Interviewer: The target is a bacterial phage head-tail adapter protein, with this sequence: MNKEWSEKNKEIQKLLSKEATFGEAIKKLIEFREELFQQITWIVEGYPEDAFYQLPFAGAEGYHSKTLAYSVWHIFRIEDIVAHEMIAEDEQILFREKFLEKTASPIITTGNELEGDDIAEFSKKLNVQELYLYAKAVKESSDKILLQLQYKDLKRKFGEDTRQKLIESKCVSIDENAFWLIDYWCGKDVKGLIQMPFSRHWIMHIEAMLRIKNRL

The starting binder is: MEFNDDLVARIRGMSKDELRELFKRIMREQAGGDDSVEELNARADDLFDLNASDDEDDIIDLFYFMLRGY

This is the structural model for those sequences.
């Protein structure tokens, strides 16, 4: 499973690097994102709501000490911010379609500032079905943005105006565990953003979700 | 914060094989469960191969993911 995802991701990256195969790359990326999203769909359909706030690796650090609900929130909050604040320069799905209220989330951030038991407590507050619908809405909106890109757009870079916009959005916490994201994203061009938040980031966190699921 | 520059400097001084072994060590130290060393090493290899094959900046991304919880 994981090796197949790595190989597909590498193929898409190679195709993105050439103008002649750019259209094929975008199509394959959207198809691959649908395959990956199906894993989230199966987890949401296959597990009771209380499974989504369990923290089975509470003694772990960083990447390892998460919940299922946090992982879904985190993947799609990052994508919503990058796709809408940076690439499309329009309103995030979280606000435009009222998912902050629908999910009952106590935060608007990526969640990187949360640690340990705070992750579980955050997760308990989330309406899981609305979280799933949020994730689906972000995926669909991002797929439309991807279809609108031209090959020349891949080299677009981001400057201080974008950095300040992200800071002022309050969607990235000032906590040092989160604030580094702003400079990380702004250091990428559009191609680099597509290659991480829109694909590799999904793979990494879905693998973490599968590990969590297997311990439930 | 200075450790971003320190991390980048350390990565640039290491071979790909050294970085893979460092990533495996970090994975084992941070995992917090009862996964076998073999399972953790296999997962680390898969994540390393996902991120590290073509570009040094991709390796930096992987270490941010592991250490910062991206």
């Amino acid at each position: 499973m994981n090796k197949e995802w790595s190989e597909k991701n590498k193929e898409i990256q190679k195709l993105l690097s050439k103008e002649a195969t750019f259209g094929e790359a975008i199509k394959k990326l959207i198809e691959f994102r649908e395959e990956l999203f199906q894993q989230i769909t199966w987890i949401v359909e296959g597990y009771p709501e209380d499974a989504f706030y369990q923290l089975p690796f509470a003694g772990a650090e960083g990447y390892h000490s998460k919940t299922l609900a946090y992982s879904v929130w985190h993947i799609f909050r990052i994508e919503d911010i990058v796709a809408h604040e940076m690439i499309a320069e329009d309103e995030q799905i979280l606000f435009r379609e009222k998912f902050l209220e629908k999910t009952a989330s106590p935060i608007i951030t990526t969640g990187n500032e949360l640690e340990g038991d705070d992750i579980a407590e955050f997760s308990k507050k989330l309406n899981v079905q609305e979280l799933y619908l949020y994730a689906k809405a972000v995926k669909e909106s991002s797929d439309k943005i991807l279809l609108q890109l031209q090959y020349k757009d891949l080299k677009r870079k981001f400057g201080e105006d974008t950095r300040q916009k992200l800071i002022e959005s309050k969607c990235v916490s000032i906590d040092e565990n989160a604030f580094w994201l702003i400079d990380y994203w702004c250091g990428k061009d559009v191609k680099g953003l597509i290659q991480m938040p829109f694909s590799r980031h999904w793979i990494m966190h879905i693998e973490a979700m599968l590990r969590i699921k297997n311990r439930l | 914060m200075e450790f971003n520059d320190d991390l980048v400097a350390r990565i640039r001084g290491m071979s790909k094989d050294e970085l893979r072994e460092l990533f495996k060590r970090i994975m084992r130290e941070q995992a917090g469960g009862d996964d076998s060393v073999e399972e953790l090493n296999a997962r680390a290899d898969d994540l390393f191969d996902l991120n590290a094959s073509d570009d040094e900046d991709d390796i930096i991304d992987l270490f941010y993911f592991m250490l910062r919880g991206y």

Designer: All structures here, and all verdicts on binding, are computed rather than measured.

Interviewer: Would phenylalanine in place of Leu47 strengthen the binder's predicted grip?

Designer: No, predicted binding stays roughly where it was. Leu47, in helix 3, rests against the target's Tyr63 and Met204. The ring keeps both and reaches Glu207 without benefit, so the starting design remains the running best.

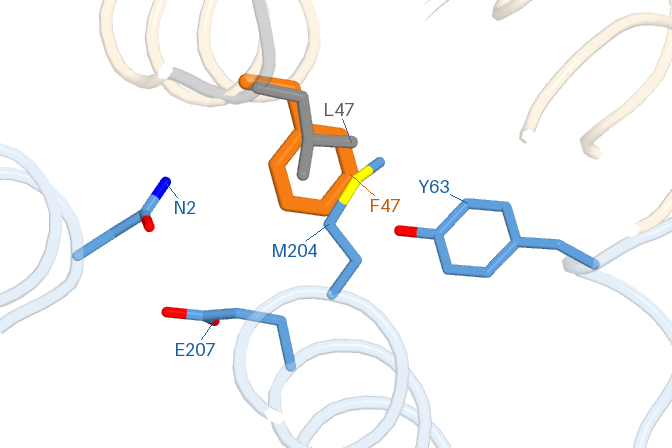
Phenylalanine (orange) in place of Leu47 (gray), with target residues Tyr63, Met204 and Glu207 in blue. Here and below, any dashes link polar atoms that lie close in one sampled model; the description keeps to bonds found in a majority of the models.

Interviewer: How does modelled binding shift, if at all, with glutamate in place of Ala31?

Designer: It hardly shifts. This loop position trades a backbone hydrogen bond to the target's Arg211 for a salt bridge, while the binder's Phe65 loses contact with target Tyr63 and His205. The changes may offset each other, and alanine stays.

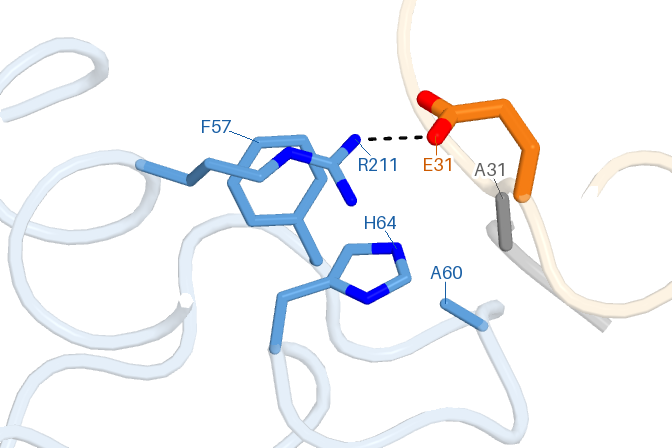
Glutamate in place of Ala31, with target His64 and Arg211.

Interviewer: Does phenylalanine in place of Arg68 leave the target more firmly bound in the prediction?

Designer: No, about as firmly. Either side chain lies against the target's Trp180 from helix 4, so arginine's long stem may already supply what a ring offers. Arginine stays.

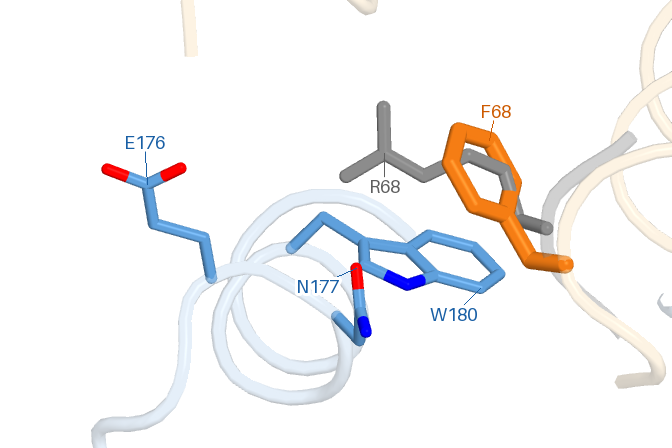
Phenylalanine in place of Arg68, with target Asn177 and Trp180.

Interviewer: Would tryptophan in place of Phe65 tighten the computed grip?

Designer: No, computed binding is much the same, and the edit is dropped. This helix 4 position exchanges the target's Tyr63, Met204 and His205 for Trp180 and Met196, and the binder's Tyr70 loses some contacts. The larger ring seems only to relocate the packing.

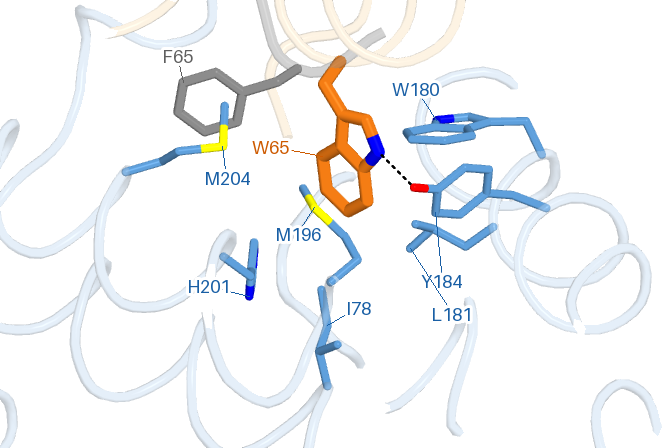
Tryptophan in place of Phe65, with target Trp180, Met196 and Met204.

Interviewer: What happens to predicted binding with glutamate in place of Asn51?

Designer: It shifts downward, so asparagine stays. From helix 3, Asn51 only grazes the target. Glutamate forms a salt bridge with target Arg200 and hydrogen bonds to Ser6 and Lys10, but the binder moves, parting its Met27 from target His64 and its Leu47 from target Tyr63. The polar gains probably don't repay the lost packing.

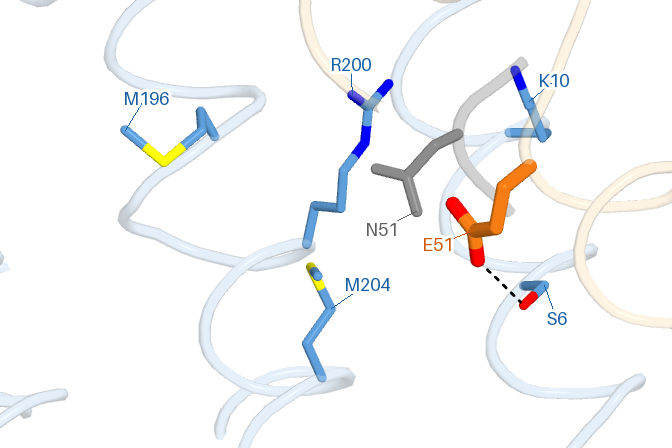
Glutamate in place of Asn51, with target Ser6, Lys10 and Arg200.

Interviewer: Is a firmer hold expected with alanine in place of Met27?

Designer: No, a similar one. Met27, in helix 2, leans on the target's His64, which alanine scarcely reaches. That contact appears dispensable, but the running best is unchanged.

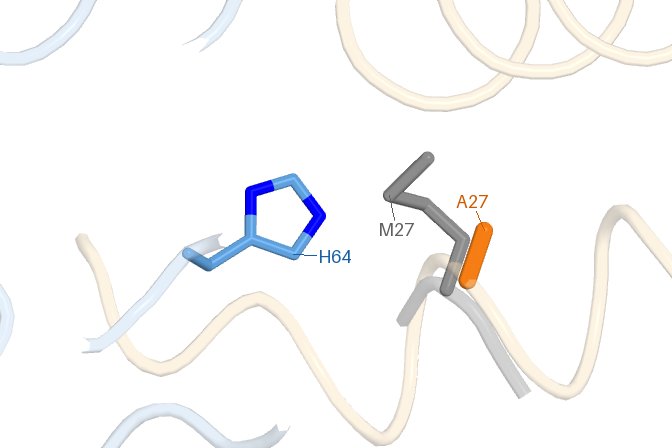
Alanine in place of Met27, with target His64.

Interviewer: Would leucine in place of Gln30 strengthen modelled binding?

Designer: No, it stays about level, and glutamine remains. Both residues, in helix 2, touch the target's Glu61 and hydrogen-bond with it backbone to backbone, a bond that needs no particular side chain.

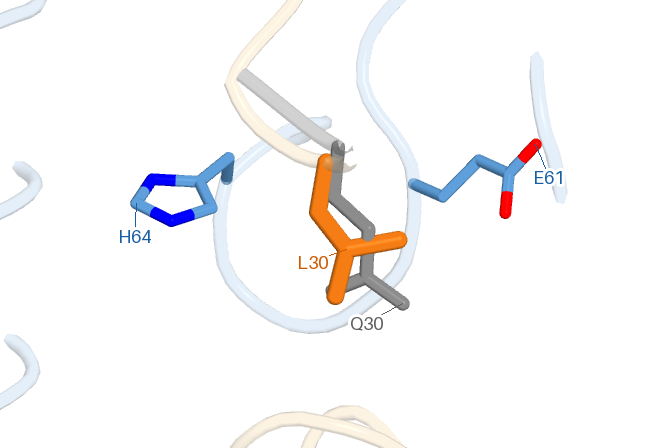
Leucine in place of Gln30, with target Glu61 and His64.

Interviewer: How does computed binding respond to phenylalanine in place of Asp46?

Designer: It rises sharply. Asp46, in helix 3, touches and hydrogen-bonds to the target's Asn2. Phenylalanine gives up that bond but spreads across target Met1, Asn2, Ile203 and Glu207. Covering nonpolar surface and removing a negative charge near Glu207 plausibly explain the gain, though contacts also change elsewhere, including new backbone hydrogen bonds from the binder's Gly32 and Gly33. Phe46 joins the running best.

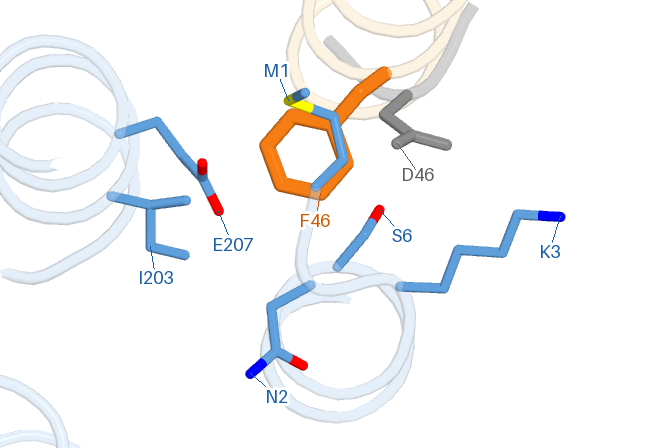
Phenylalanine in place of Asp46, with target Met1, Asn2, Ile203 and Glu207.

Interviewer: Is valine in place of Glu39 predicted to hold the target more firmly than that design does?

Designer: No, far less firmly. Glu39, in helix 3, only brushes the target's Met1. Valine settles on target Phe57 and the binder shifts, losing contacts with target His64 and bringing its own Asp45 near the like-charged target Glu207. The hydrophobic side chain may draw the binder into a poorer position. Glutamate stays.

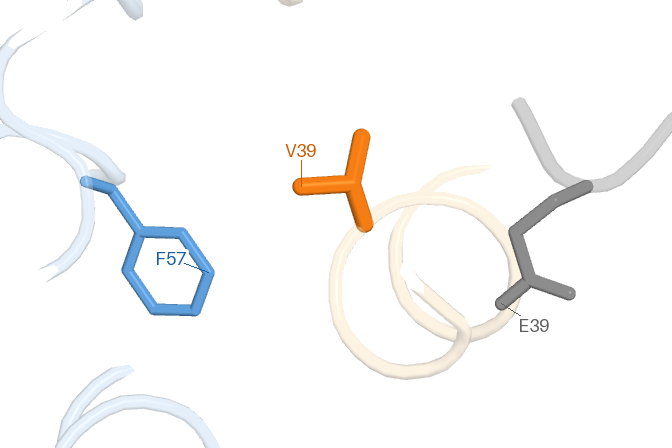
Valine in place of Glu39, with target Phe57 and the old binder laid onto the new pose.

Interviewer: Would methionine in place of Asp49 improve the modelled grip?

Designer: No, modelled binding is about equal. Asp49, in helix 3, hardly meets the target, whereas methionine lies against its Arg200, Ile203 and Met204. But the binder sits differently, so these contacts aren't simply added to the old interface. The edit is dropped.

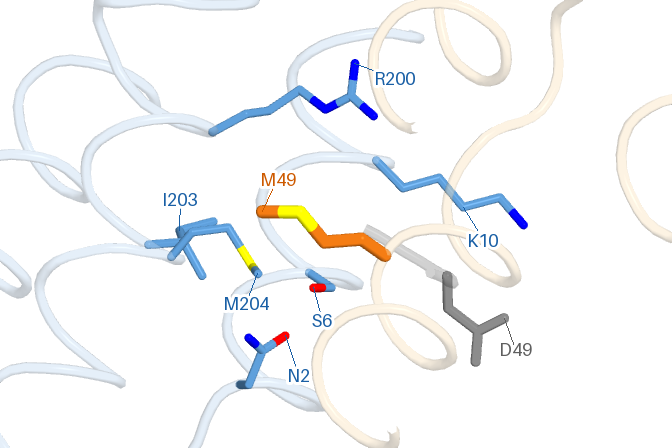
Methionine in place of Asp49, with target Arg200, Ile203 and Met204.

Interviewer: Which way, if either, does predicted binding move with glutamate in place of Tyr64?

Designer: It moves upward. The binder's Tyr64, in helix 4, rests on the target's Trp180 and hydrogen-bonds to the backbone of its Glu176. Glutamate keeps only the Trp180 contact, and binder Arg68 loses a hydrogen bond to target Asn177, so the contacts don't explain the gain. Glu64 is carried forward with Phe46.

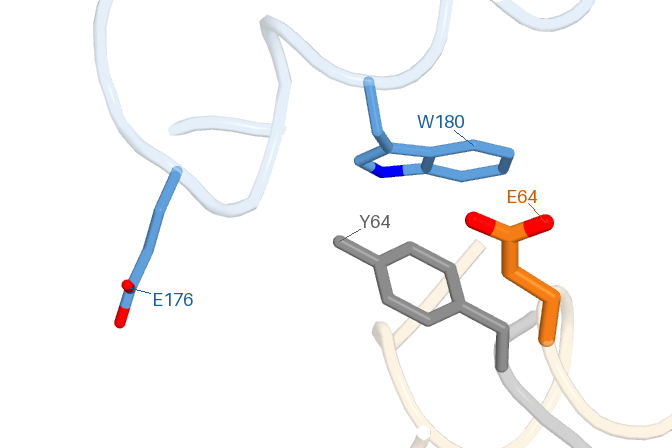
Glutamate in place of Tyr64, with target Glu176 and Trp180.

Interviewer: Does methionine in place of Leu47 give a firmer computed hold than the running best?

Designer: No, one about as firm. Methionine covers the same target residues, Tyr63 and Met204. As with phenylalanine earlier, this patch seems to accept various sizeable hydrophobic side chains. Leucine stays.

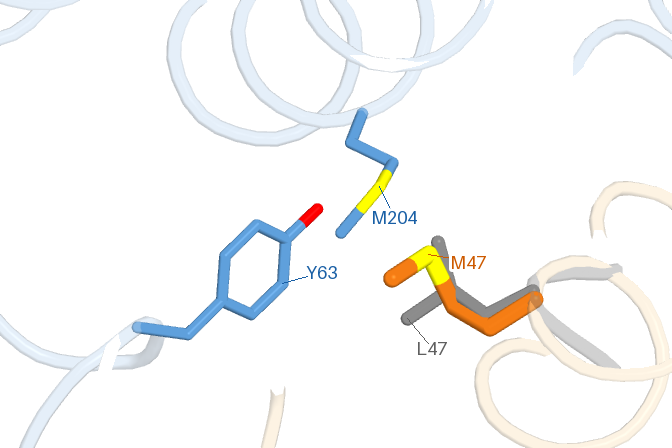
Methionine in place of Leu47, with target Tyr63 and Met204.

Interviewer: Would glutamine in place of Arg43 strengthen predicted binding?

Designer: No, it changes little. Arg43, in helix 3, touches the target's Met1 and Arg211, putting positive charges close together. Glutamine keeps the packing and hydrogen-bonds to Arg211, but binder Gly32 loses its bond to that residue, perhaps cancelling the benefit. Arginine remains.

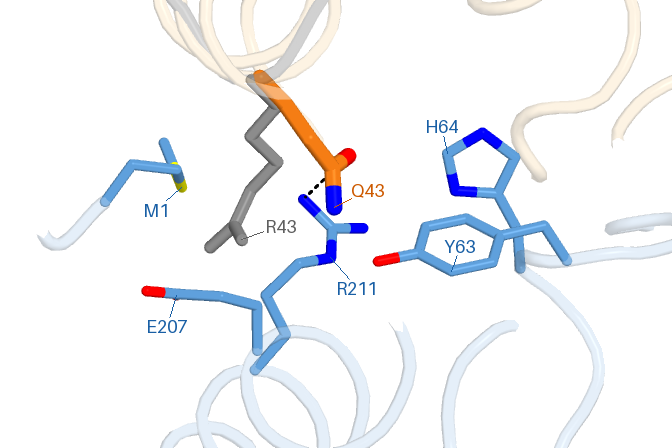
Glutamine in place of Arg43, with target Met1 and Arg211.

Interviewer: How does modelled binding shift with phenylalanine in place of Glu64?

Designer: It drops steeply, so glutamate stays. Glu64 lies against the target's Trp180, while phenylalanine makes only glancing contact. Glutamate ranks above tyrosine, and phenylalanine far below glutamate, which suggests this position prefers a polar group even beside an aromatic target residue.

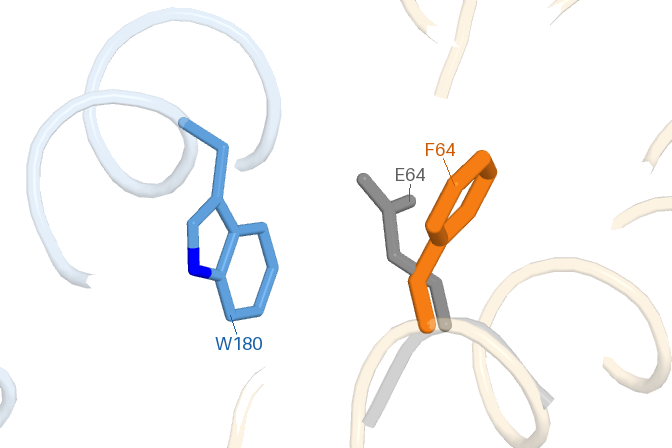
Phenylalanine in place of Glu64, with target Trp180.

Interviewer: Is the target expected to be bound more firmly with threonine in place of Met27?

Designer: Yes, more firmly. Threonine largely gives up methionine's contact with the target's His64, and the binder's Gln30 and Arg43 now hydrogen-bond to that histidine. This rearrangement may account for the gain. Making room can't be the whole reason, since alanine brings no gain in its trial on the starting design. Thr27 is kept.

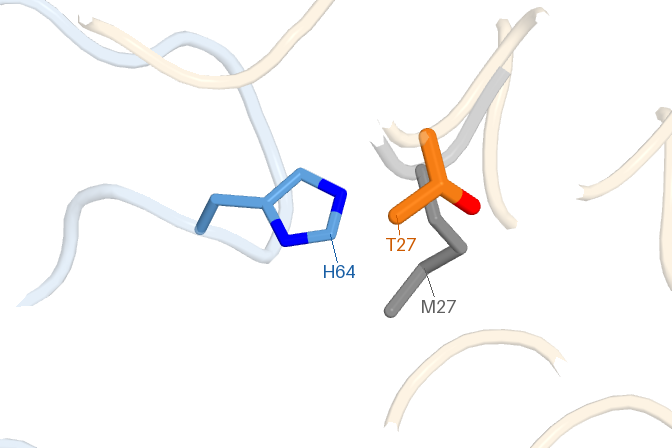
Threonine in place of Met27, with target His64.

Interviewer: Would serine in place of Gly32 strengthen the computed grip?

Designer: No, computed binding stays roughly level. Serine fits against the target's Gly59 and Ala60, which this loop glycine only skims, but the added contact seems to count for little. Glycine stays.

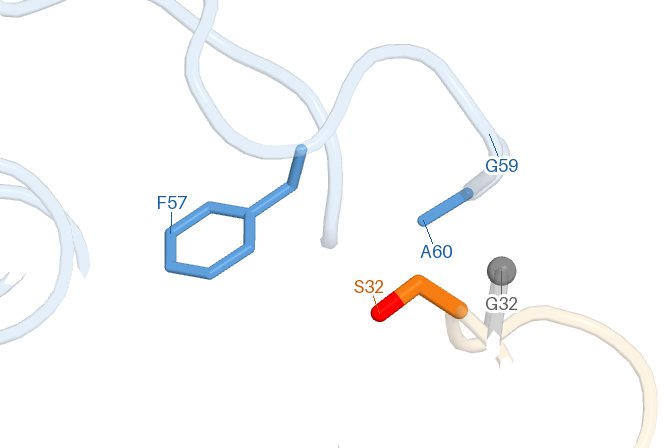
Serine in place of Gly32, with target Gly59 and Ala60.

Interviewer: Which design ranks best overall?

Designer: The one combining Thr27, Phe46 and Glu64. It is predicted to bind far better than the start, and its interface is modelled with confidence. Its sequence is: MEFNDDLVARIRGMSKDELRELFKRITREQAGGDDSVEELNARADFLFDLNASDDEDDIIDLFEFMLRGY

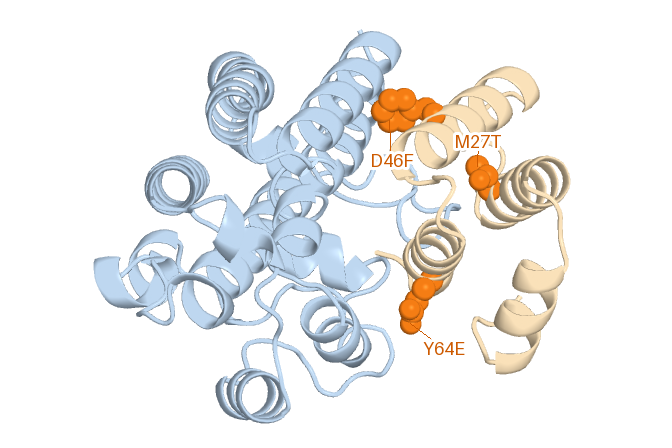
The final complex, with the target pale blue, the binder pale orange, and the side chains of Thr27, Phe46 and Glu64 as orange spheres.

Interviewer: What does this target want from a binder?

Designer: The predictions favor a hydrophobic face on helix 3. Phenylalanine at 46 covers target Ile203 and Glu207 and gives the largest gain. Leucine, methionine or phenylalanine at 47 covers target Tyr63 and Met204, and Leu50, never varied, meets target Ser6, Arg200 and Ile203.

Around the target's Trp180, the binder places Glu64, Phe65, Arg68 and Tyr70. Glutamate is the favored residue of those tried at 64, while 65 tolerates tryptophan and 68 phenylalanine. Threonine is favored at 27, with the binder's Gln30 and Arg43 bonding to target His64. The binder's Asp34, Asp35 and Asp61 form salt bridges with target Arg215, Arg211 and Lys188 respectively, though no trial tests them or Tyr70.

The predictions disfavor phenylalanine at 64, valine at 39 and glutamate at 51. The last two gain local contacts while displacing the binder, so a new contact is best judged by what happens to the whole interface.